Side-chain substitutions in a minibinder against a Neisseria animaloris protein

The target is the DUF4377 domain-containing protein of Neisseria animaloris.

Target sequence: MNIFHKLTCLLTVAAGACTVSPASSDIYWVSGTKAECSAGAGKMMCLRVSKHPDLQQADWQYFYAPIKGFVFEEGILKKIEVRKTELVPETVPADASSIRYTLVRELEKRPDNPELYR

Starting binder sequence: DAEELIQMGEYAIRLYRRDPEEGRRIAREALRDLKRARRRLAREYFRVVQDGEDSEEEARRLRRELTYAARVIARLRRILAQ

All structures and binding effects described here are computed predictions, not experimental measurements.

1. The Glu3Ile, Glu22Gln variant is predicted to bind the target far worse than the starting design and is dropped. In the starting binder, Glu3 forms salt bridges with target Lys51 and Lys84 and a hydrogen bond with Tyr101, while binder Glu22 bonds to the backbone of target Gly42. The variant finds no reliable binding position. Isoleucine can supply neither charge nor side-chain hydrogen bonds, which makes it the likelier cause, although the two substitutions are not separated.

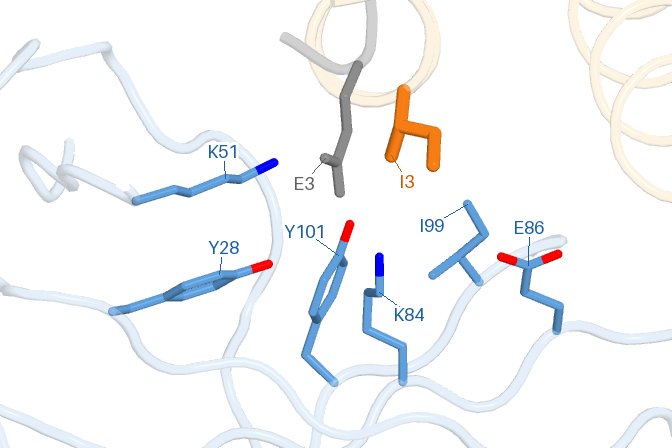
Glu3Ile near target Lys51, Lys84 and Tyr101, with the old side chain in gray, the new one in orange and target residues in blue. Here and below, any dashes link polar atoms that lie close in one sampled model; the description keeps to bonds found in a majority of the models.

2. When Asp1Tyr and Glu3Tyr are applied, predicted binding weakens sharply, and the starting design remains the current lead. Binder Asp1, just ahead of the first helix, rests against target Gln61 and hydrogen-bonds to it. With both acids replaced by bulky neutral rings, the complex cannot be modelled with confidence. Loss of the negative charge facing the two target lysines is again a plausible reason.

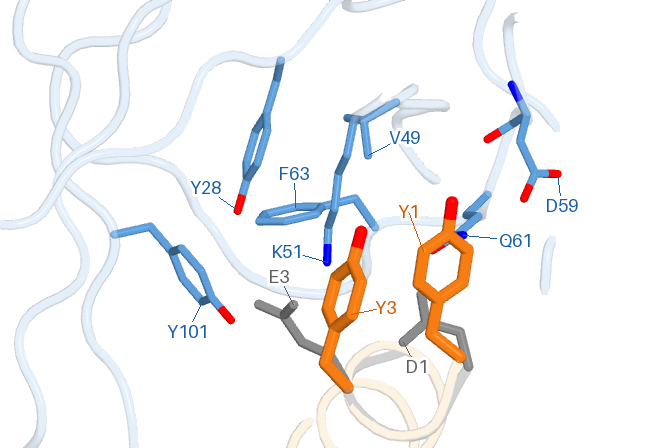
Asp1Tyr and Glu3Tyr, overlaid on the earlier design's pose, near target Lys51, Gln61 and Tyr101.

3. With Met8Phe and Tyr11Met in place, predicted binding rises, and this variant becomes the current lead. Both positions lie in the binder's first helix. Phe8 packs against target Tyr64, as methionine did, while Met11 keeps the contact with target Met44 and also reaches Tyr64. An aromatic ring paired with a flexible nonpolar chain may fit this hydrophobic patch more closely, though neither can be credited alone. The gain comes even though binder Asp1 lets go of target Gln61.

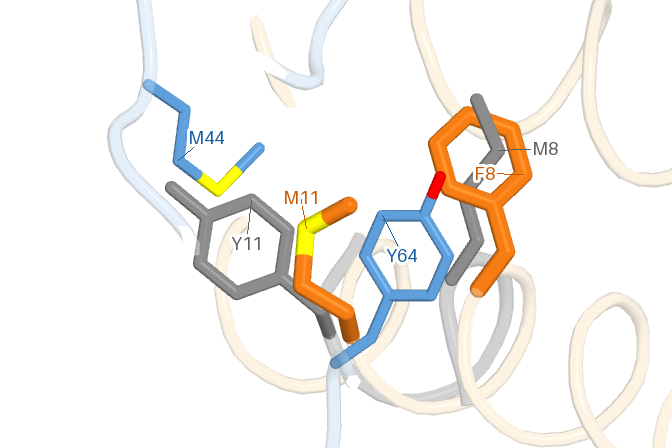
Met8Phe and Tyr11Met beside target Met44 and Tyr64.

4. As a result of Glu10Ala and Arg17Val, predicted affinity decreases greatly, so the current lead stands. Binder Glu10 lies against target Ser97 and hydrogen-bonds to both the side chain and backbone of Ser98, and binder Arg17 forms a salt bridge with target Asp95. Alanine and valine only graze this loop. Removing two sets of polar interactions probably costs far more than is recovered by a new contact between binder Arg75 and target Val92.

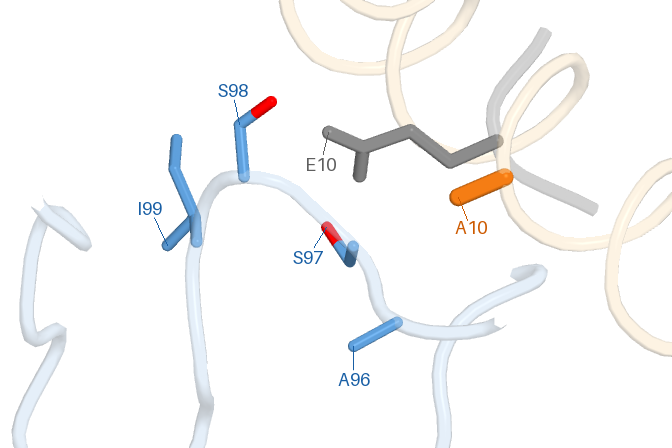
Glu10Ala beside target Ala96, Ser97 and Ser98.

5. The Gln7Tyr, Ile13Asn variant is expected to bind far worse and is set aside. Binder Gln7 sits among target Phe63, Tyr64, Ala65 and Tyr101, hydrogen-bonding to Tyr101 and the Tyr64 backbone. Binder Ile13 only brushes target Ala94 and Asp95. No dependable pose emerges for the variant. A tyrosine ring may be too large for the space around position 7, but a contribution from Asn13 cannot be excluded.

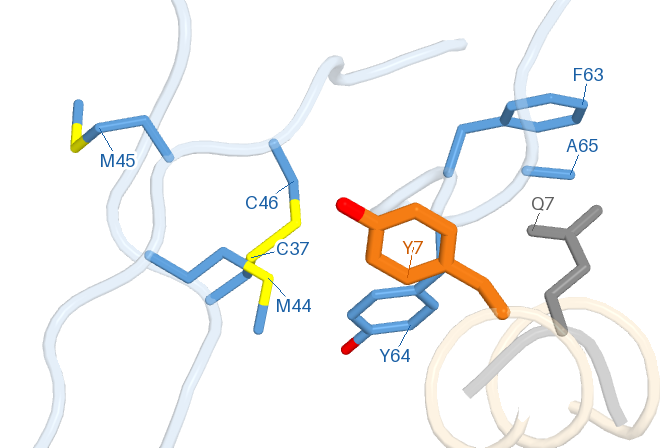
Gln7Tyr, overlaid on the earlier design's pose, near target Met44, Phe63, Tyr64 and Ala65.

6. When Glu3Pro and Ile13Leu are applied, binding is predicted to weaken severely, and the current lead is kept. The variant has no well-defined placement on the target. Leucine is a conservative replacement at a position that makes little contact, so suspicion falls on proline. It removes the binder carboxylate that engages target Lys51, Lys84 and Tyr101, and it may also alter the start of the helix.

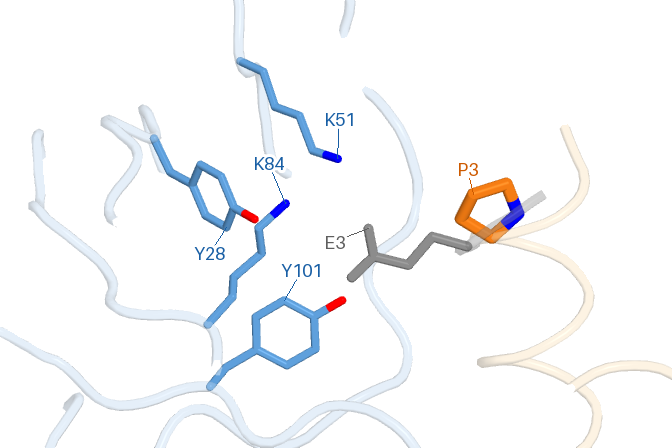
Glu3Pro near target Lys51, Lys84 and Tyr101.

7. With Arg14Lys and Glu22His in place, modelled binding falls, and neither substitution is carried forward. Binder Arg14 hydrogen-bonds to the backbone of target Tyr64, whereas lysine bonds to target Ser97 instead. In the binder's second helix, Glu22 has no lasting contact in the current lead, and histidine gains a bond to the target Ala39 backbone. Binder Asp1 also returns to target Gln61. The decline despite these additions suggests that the arginine's backbone bond is hard to replace.

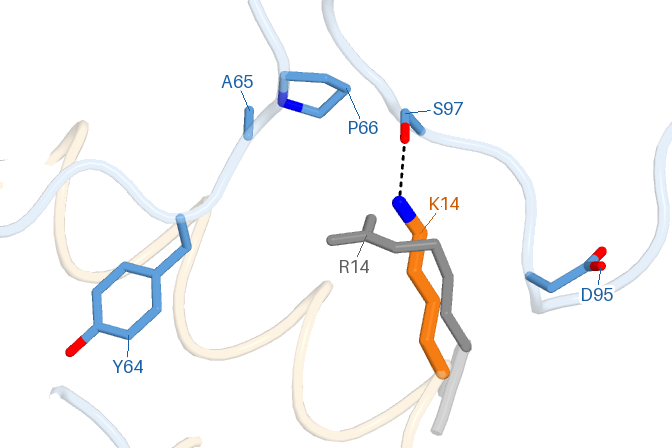
Arg14Lys near target Tyr64, Asp95 and Ser97.

8. As a result of Arg14Ser, computed affinity decreases steeply, and the current lead is unchanged. Serine loses the bond to the target Tyr64 backbone and makes no stable contact of its own. A new salt bridge between binder Asp1 and target Lys51 does not compensate. This single substitution shows that position 14 matters in the model, probably because a long hydrogen-bond donor is needed to span the gap.

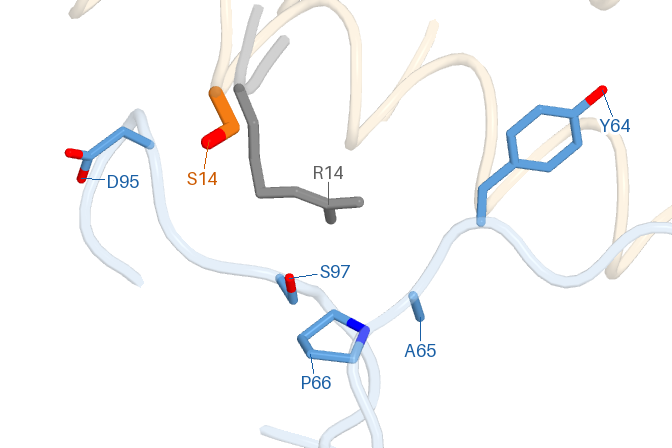
Arg14Ser near target Tyr64, Asp95 and Ser97.

9. The Glu3Val, Glu4Trp variant is predicted to bind far worse and is discarded. Valine cannot reproduce the polar bonds of binder Glu3, and tryptophan adds considerable bulk where binder Glu4 rests on target Tyr64. Isoleucine, tyrosine, proline and valine at position 3 have now all left the binding position unresolved. Each comes with a second substitution, but the shared result points to a need for the acid.

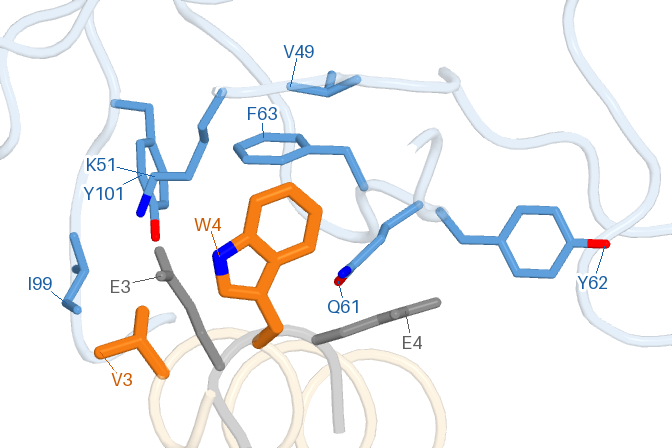
Glu3Val and Glu4Trp near target Lys51, Tyr62, Phe63 and Tyr101.

10. When Arg71Trp and Arg75Ile are applied, predicted binding weakens drastically, so the current lead is retained. Both arginines belong to the binder's third helix. Arg71 makes only a glancing contact with target Leu87, while Arg75 hydrogen-bonds to the backbone of target Ala94 and Ala96. The variant does not settle into a credible complex. Exposed backbone carbonyls suit a hydrogen-bond donor, so the loss of Arg75 may be important.

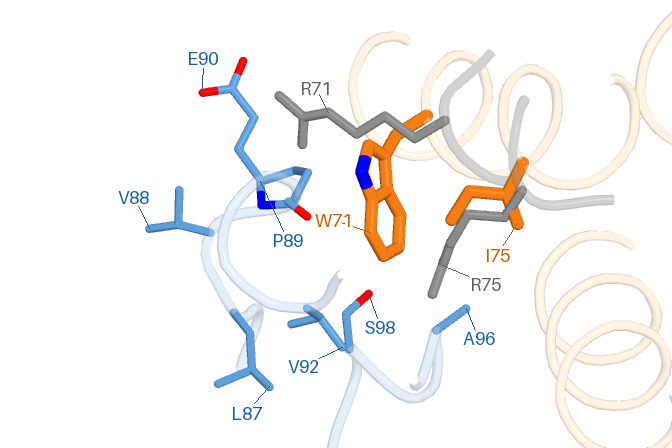
Arg71Trp and Arg75Ile near target Leu87, Pro89, Val92 and Ala96.

11. With Gln7Asn in place, predicted binding rises, and this variant takes over as the current lead. The shorter amide still packs against target Ala65 and Tyr101 and keeps the Tyr101 hydrogen bond, but gives up target Phe63 and Tyr64. Elsewhere, binder Glu3 loses its salt bridge to target Lys51, and binder Arg17 no longer packs on target Asp95. These losses do not explain the gain. Asparagine may simply fit with less strain, which would agree with the tyrosine result.

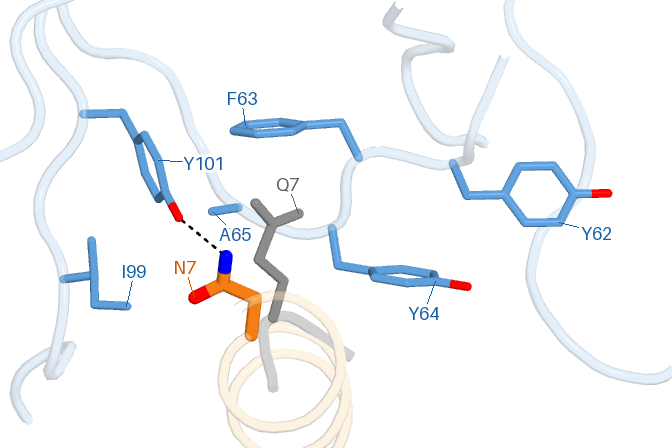
Gln7Asn among target Phe63, Tyr64, Ala65 and Tyr101.

12. As a result of Leu15Met and Tyr68Leu, predicted affinity holds roughly level, and the current lead stays. Binder Met15 packs against target Met44 just as leucine does. In the third helix, Leu68 retains the contact with target Ser98 but loses the tyrosine's packing on Pro89 and its bond to the Leu87 backbone. Binder Arg17 regains its packing against target Asp95. Either the tyrosine contributes little in this pose or the changes offset each other.

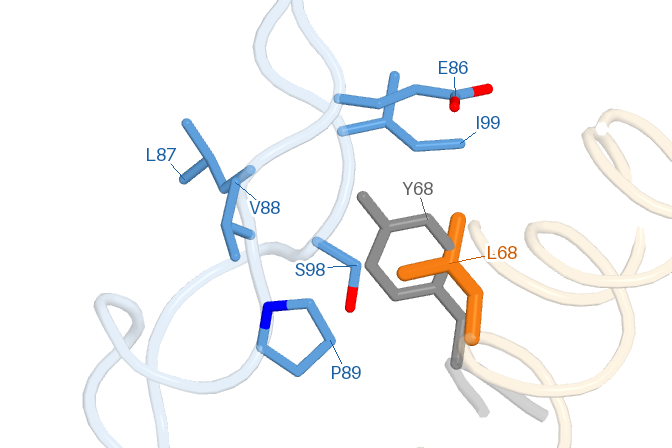
Tyr68Leu near target Leu87, Pro89 and Ser98.

13. The Glu10Ser, Ile26Thr variant is predicted to bind better and becomes the current lead. The binder shifts on the target. Whereas Glu10 bonds to target Ser98, Ser10 bonds to the backbone of Ala94 and Ala96 and packs against Asp95. In the second helix, Thr26 replaces a faint contact with target Ser38 by a bond to the Ala39 backbone. Binder Glu4 trades target Tyr64 for a salt bridge with Lys51, binder Asn7 trades target Ala65 for a bond to Ser97, and binder Ile13 settles against target Ala94. Small hydroxyl side chains appear to suit the backbone of these two loops, though their separate shares are unknown.

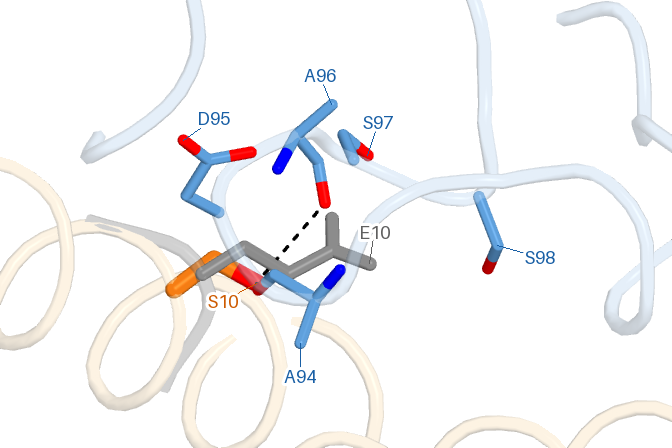
Glu10Ser beside target Ala94, Asp95, Ala96 and Ser98.

14. When Thr67Ala is applied, binding is expected to weaken, and threonine is kept. In the current lead, Thr67 of the binder's third helix packs against target Pro89 and Glu90. Alanine makes no persistent contact with the target, probably because its methyl group is too short to reach this small helical segment.

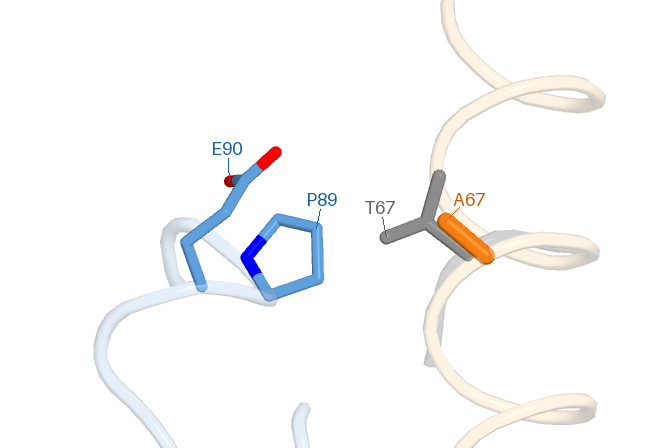
Thr67Ala beside target Pro89 and Glu90.

15. With Ser10Asp in place, predicted binding falls, and the current lead stands. Aspartate leaves the backbone of target Ala94 and Ala96 and takes up the contacts with Ser97 and Ser98 that glutamate made earlier. The pose shifts too, undoing the newer contacts of binder Glu4, Asn7 and Ile13 and restoring older ones for Glu4 and Asn7. Position 10 therefore seems to set how the binder sits. A carboxylate, unlike a hydroxyl, cannot donate hydrogen bonds to backbone carbonyls.

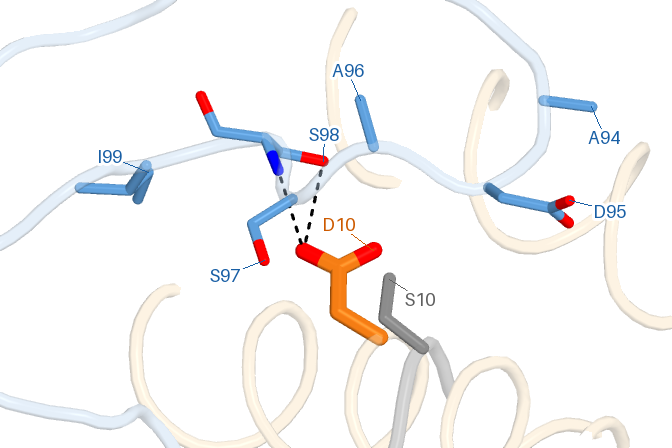
Ser10Asp beside target Ala94, Ala96, Ser97 and Ser98.

16. As a result of Arg75Ile, predicted affinity decreases markedly, and arginine is retained. Both side chains pack against target Ala94, so the local contact does not explain the loss. Other contacts change: binder Thr67 leaves target Glu90, binder Tyr68 leaves target Pro93, and binder Glu4 exchanges its salt bridge to target Lys51 for packing on Tyr64. Arginine may help seat the third helix along the target. The result also implicates Arg75Ile in variant 10.

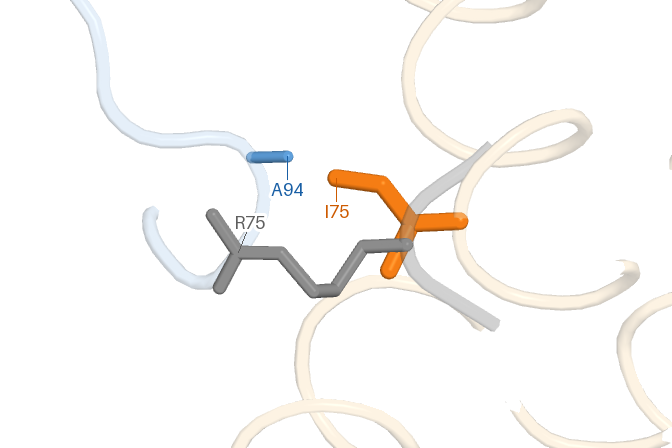
Arg75Ile beside target Ala94.

17. The Ser10Asp, Ser55Gly variant is predicted to bind worse and is not taken forward. Position 55 lies in a binder loop and makes no sustained target contact as either serine or glycine. Asp10 again moves to target Ser97 and Ser98, with the same rearrangement as in variant 15. Aspartate alone is therefore sufficient to account for a decline.

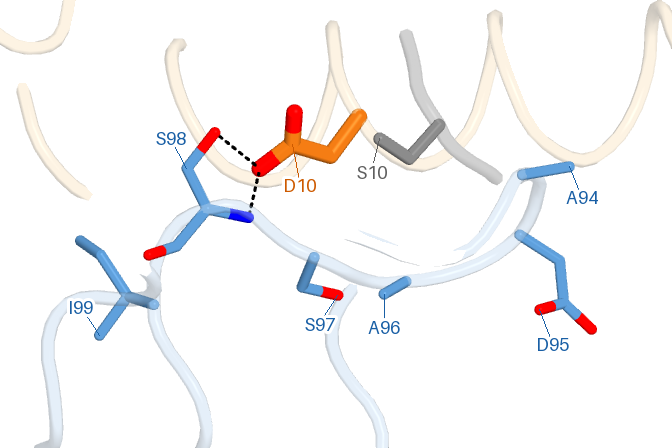
Ser10Asp with target Ala94, Asp95, Ala96, Ser97 and Ser98.

18. When Phe8Arg and Tyr68Arg are applied, modelled binding weakens greatly, and the current lead remains. Binder Arg8 still packs against target Tyr64. Binder Tyr68, in the shifted pose, lies against target Pro89, Val92, Pro93, Ala94, Ser97 and Ser98 and bonds to the backbone of Pro93, Ala94 and Ala96. Arginine keeps only Ser98 and adds a salt bridge to target Glu86. Binder Ser10 and Arg14 also lose backbone bonds. The tyrosine probably matters more now than in variant 12, although a charge at position 8 may share the blame.

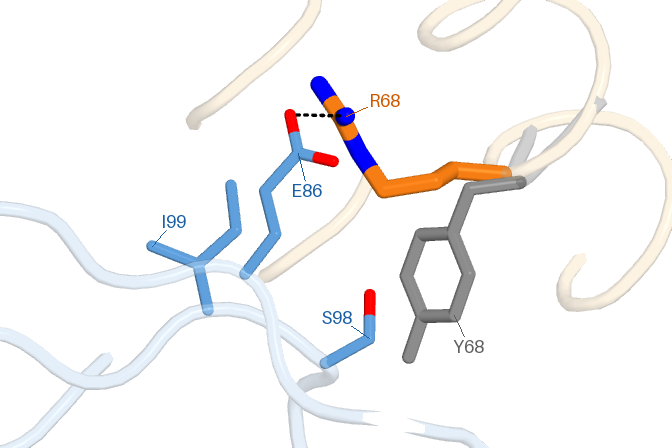
Tyr68Arg near target Glu86, Ser98 and Ile99, with the old binder overlaid on the new pose.

The best design is variant 13, which carries Gln7Asn, Met8Phe, Glu10Ser, Tyr11Met and Ile26Thr. It is predicted to bind far better than the starting design, and its interface is modelled with confidence.

Final binder sequence: DAEELINFGSMAIRLYRRDPEEGRRTAREALRDLKRARRRLAREYFRVVQDGEDSEEEARRLRRELTYAARVIARLRRILAQ

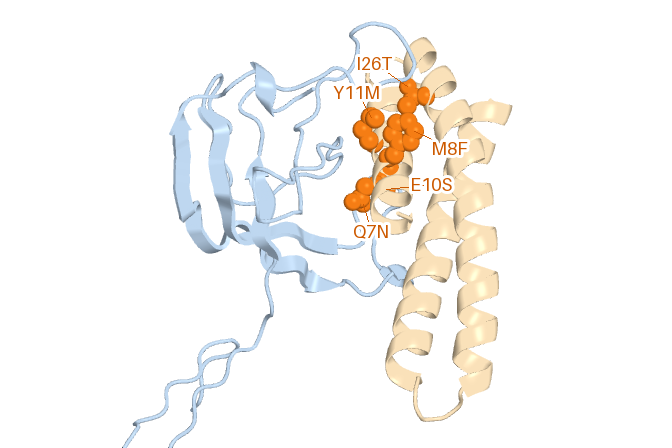
The whole final complex, with the target in pale blue, the binder in pale orange and the side chains that differ from the start as orange spheres.

Along the binder's first helix, the predictions favor an acid at position 3 for target Lys84 and Tyr101, and a short amide at position 7 for target Tyr101 and Ser97. They favor phenylalanine at 8 together with methionine at 11 over the nonpolar patch of target Tyr64 and Met44. Binder Glu4 and Arg17 supply salt bridges to target Lys51 and Asp95, although neither is tested alone.

Much of the remaining modelled interface depends on matching the target's exposed backbone. The preferred partners are binder Ser10 for target Ala94 and Ala96, binder Arg14 for target Tyr64 and Asp95, and, on weaker evidence, binder Thr26 for target Ala39. In the third helix, the predictions favor Thr67, Tyr68 and Arg75 lying along the target segment from Pro89 to Ser98.

Single substitutions argue against serine at binder position 14, aspartate at 10, alanine at 67 and isoleucine at 75. Paired substitutions add cautions against removing the acid at 3, placing a large ring at 7, or putting arginine at both 8 and 68.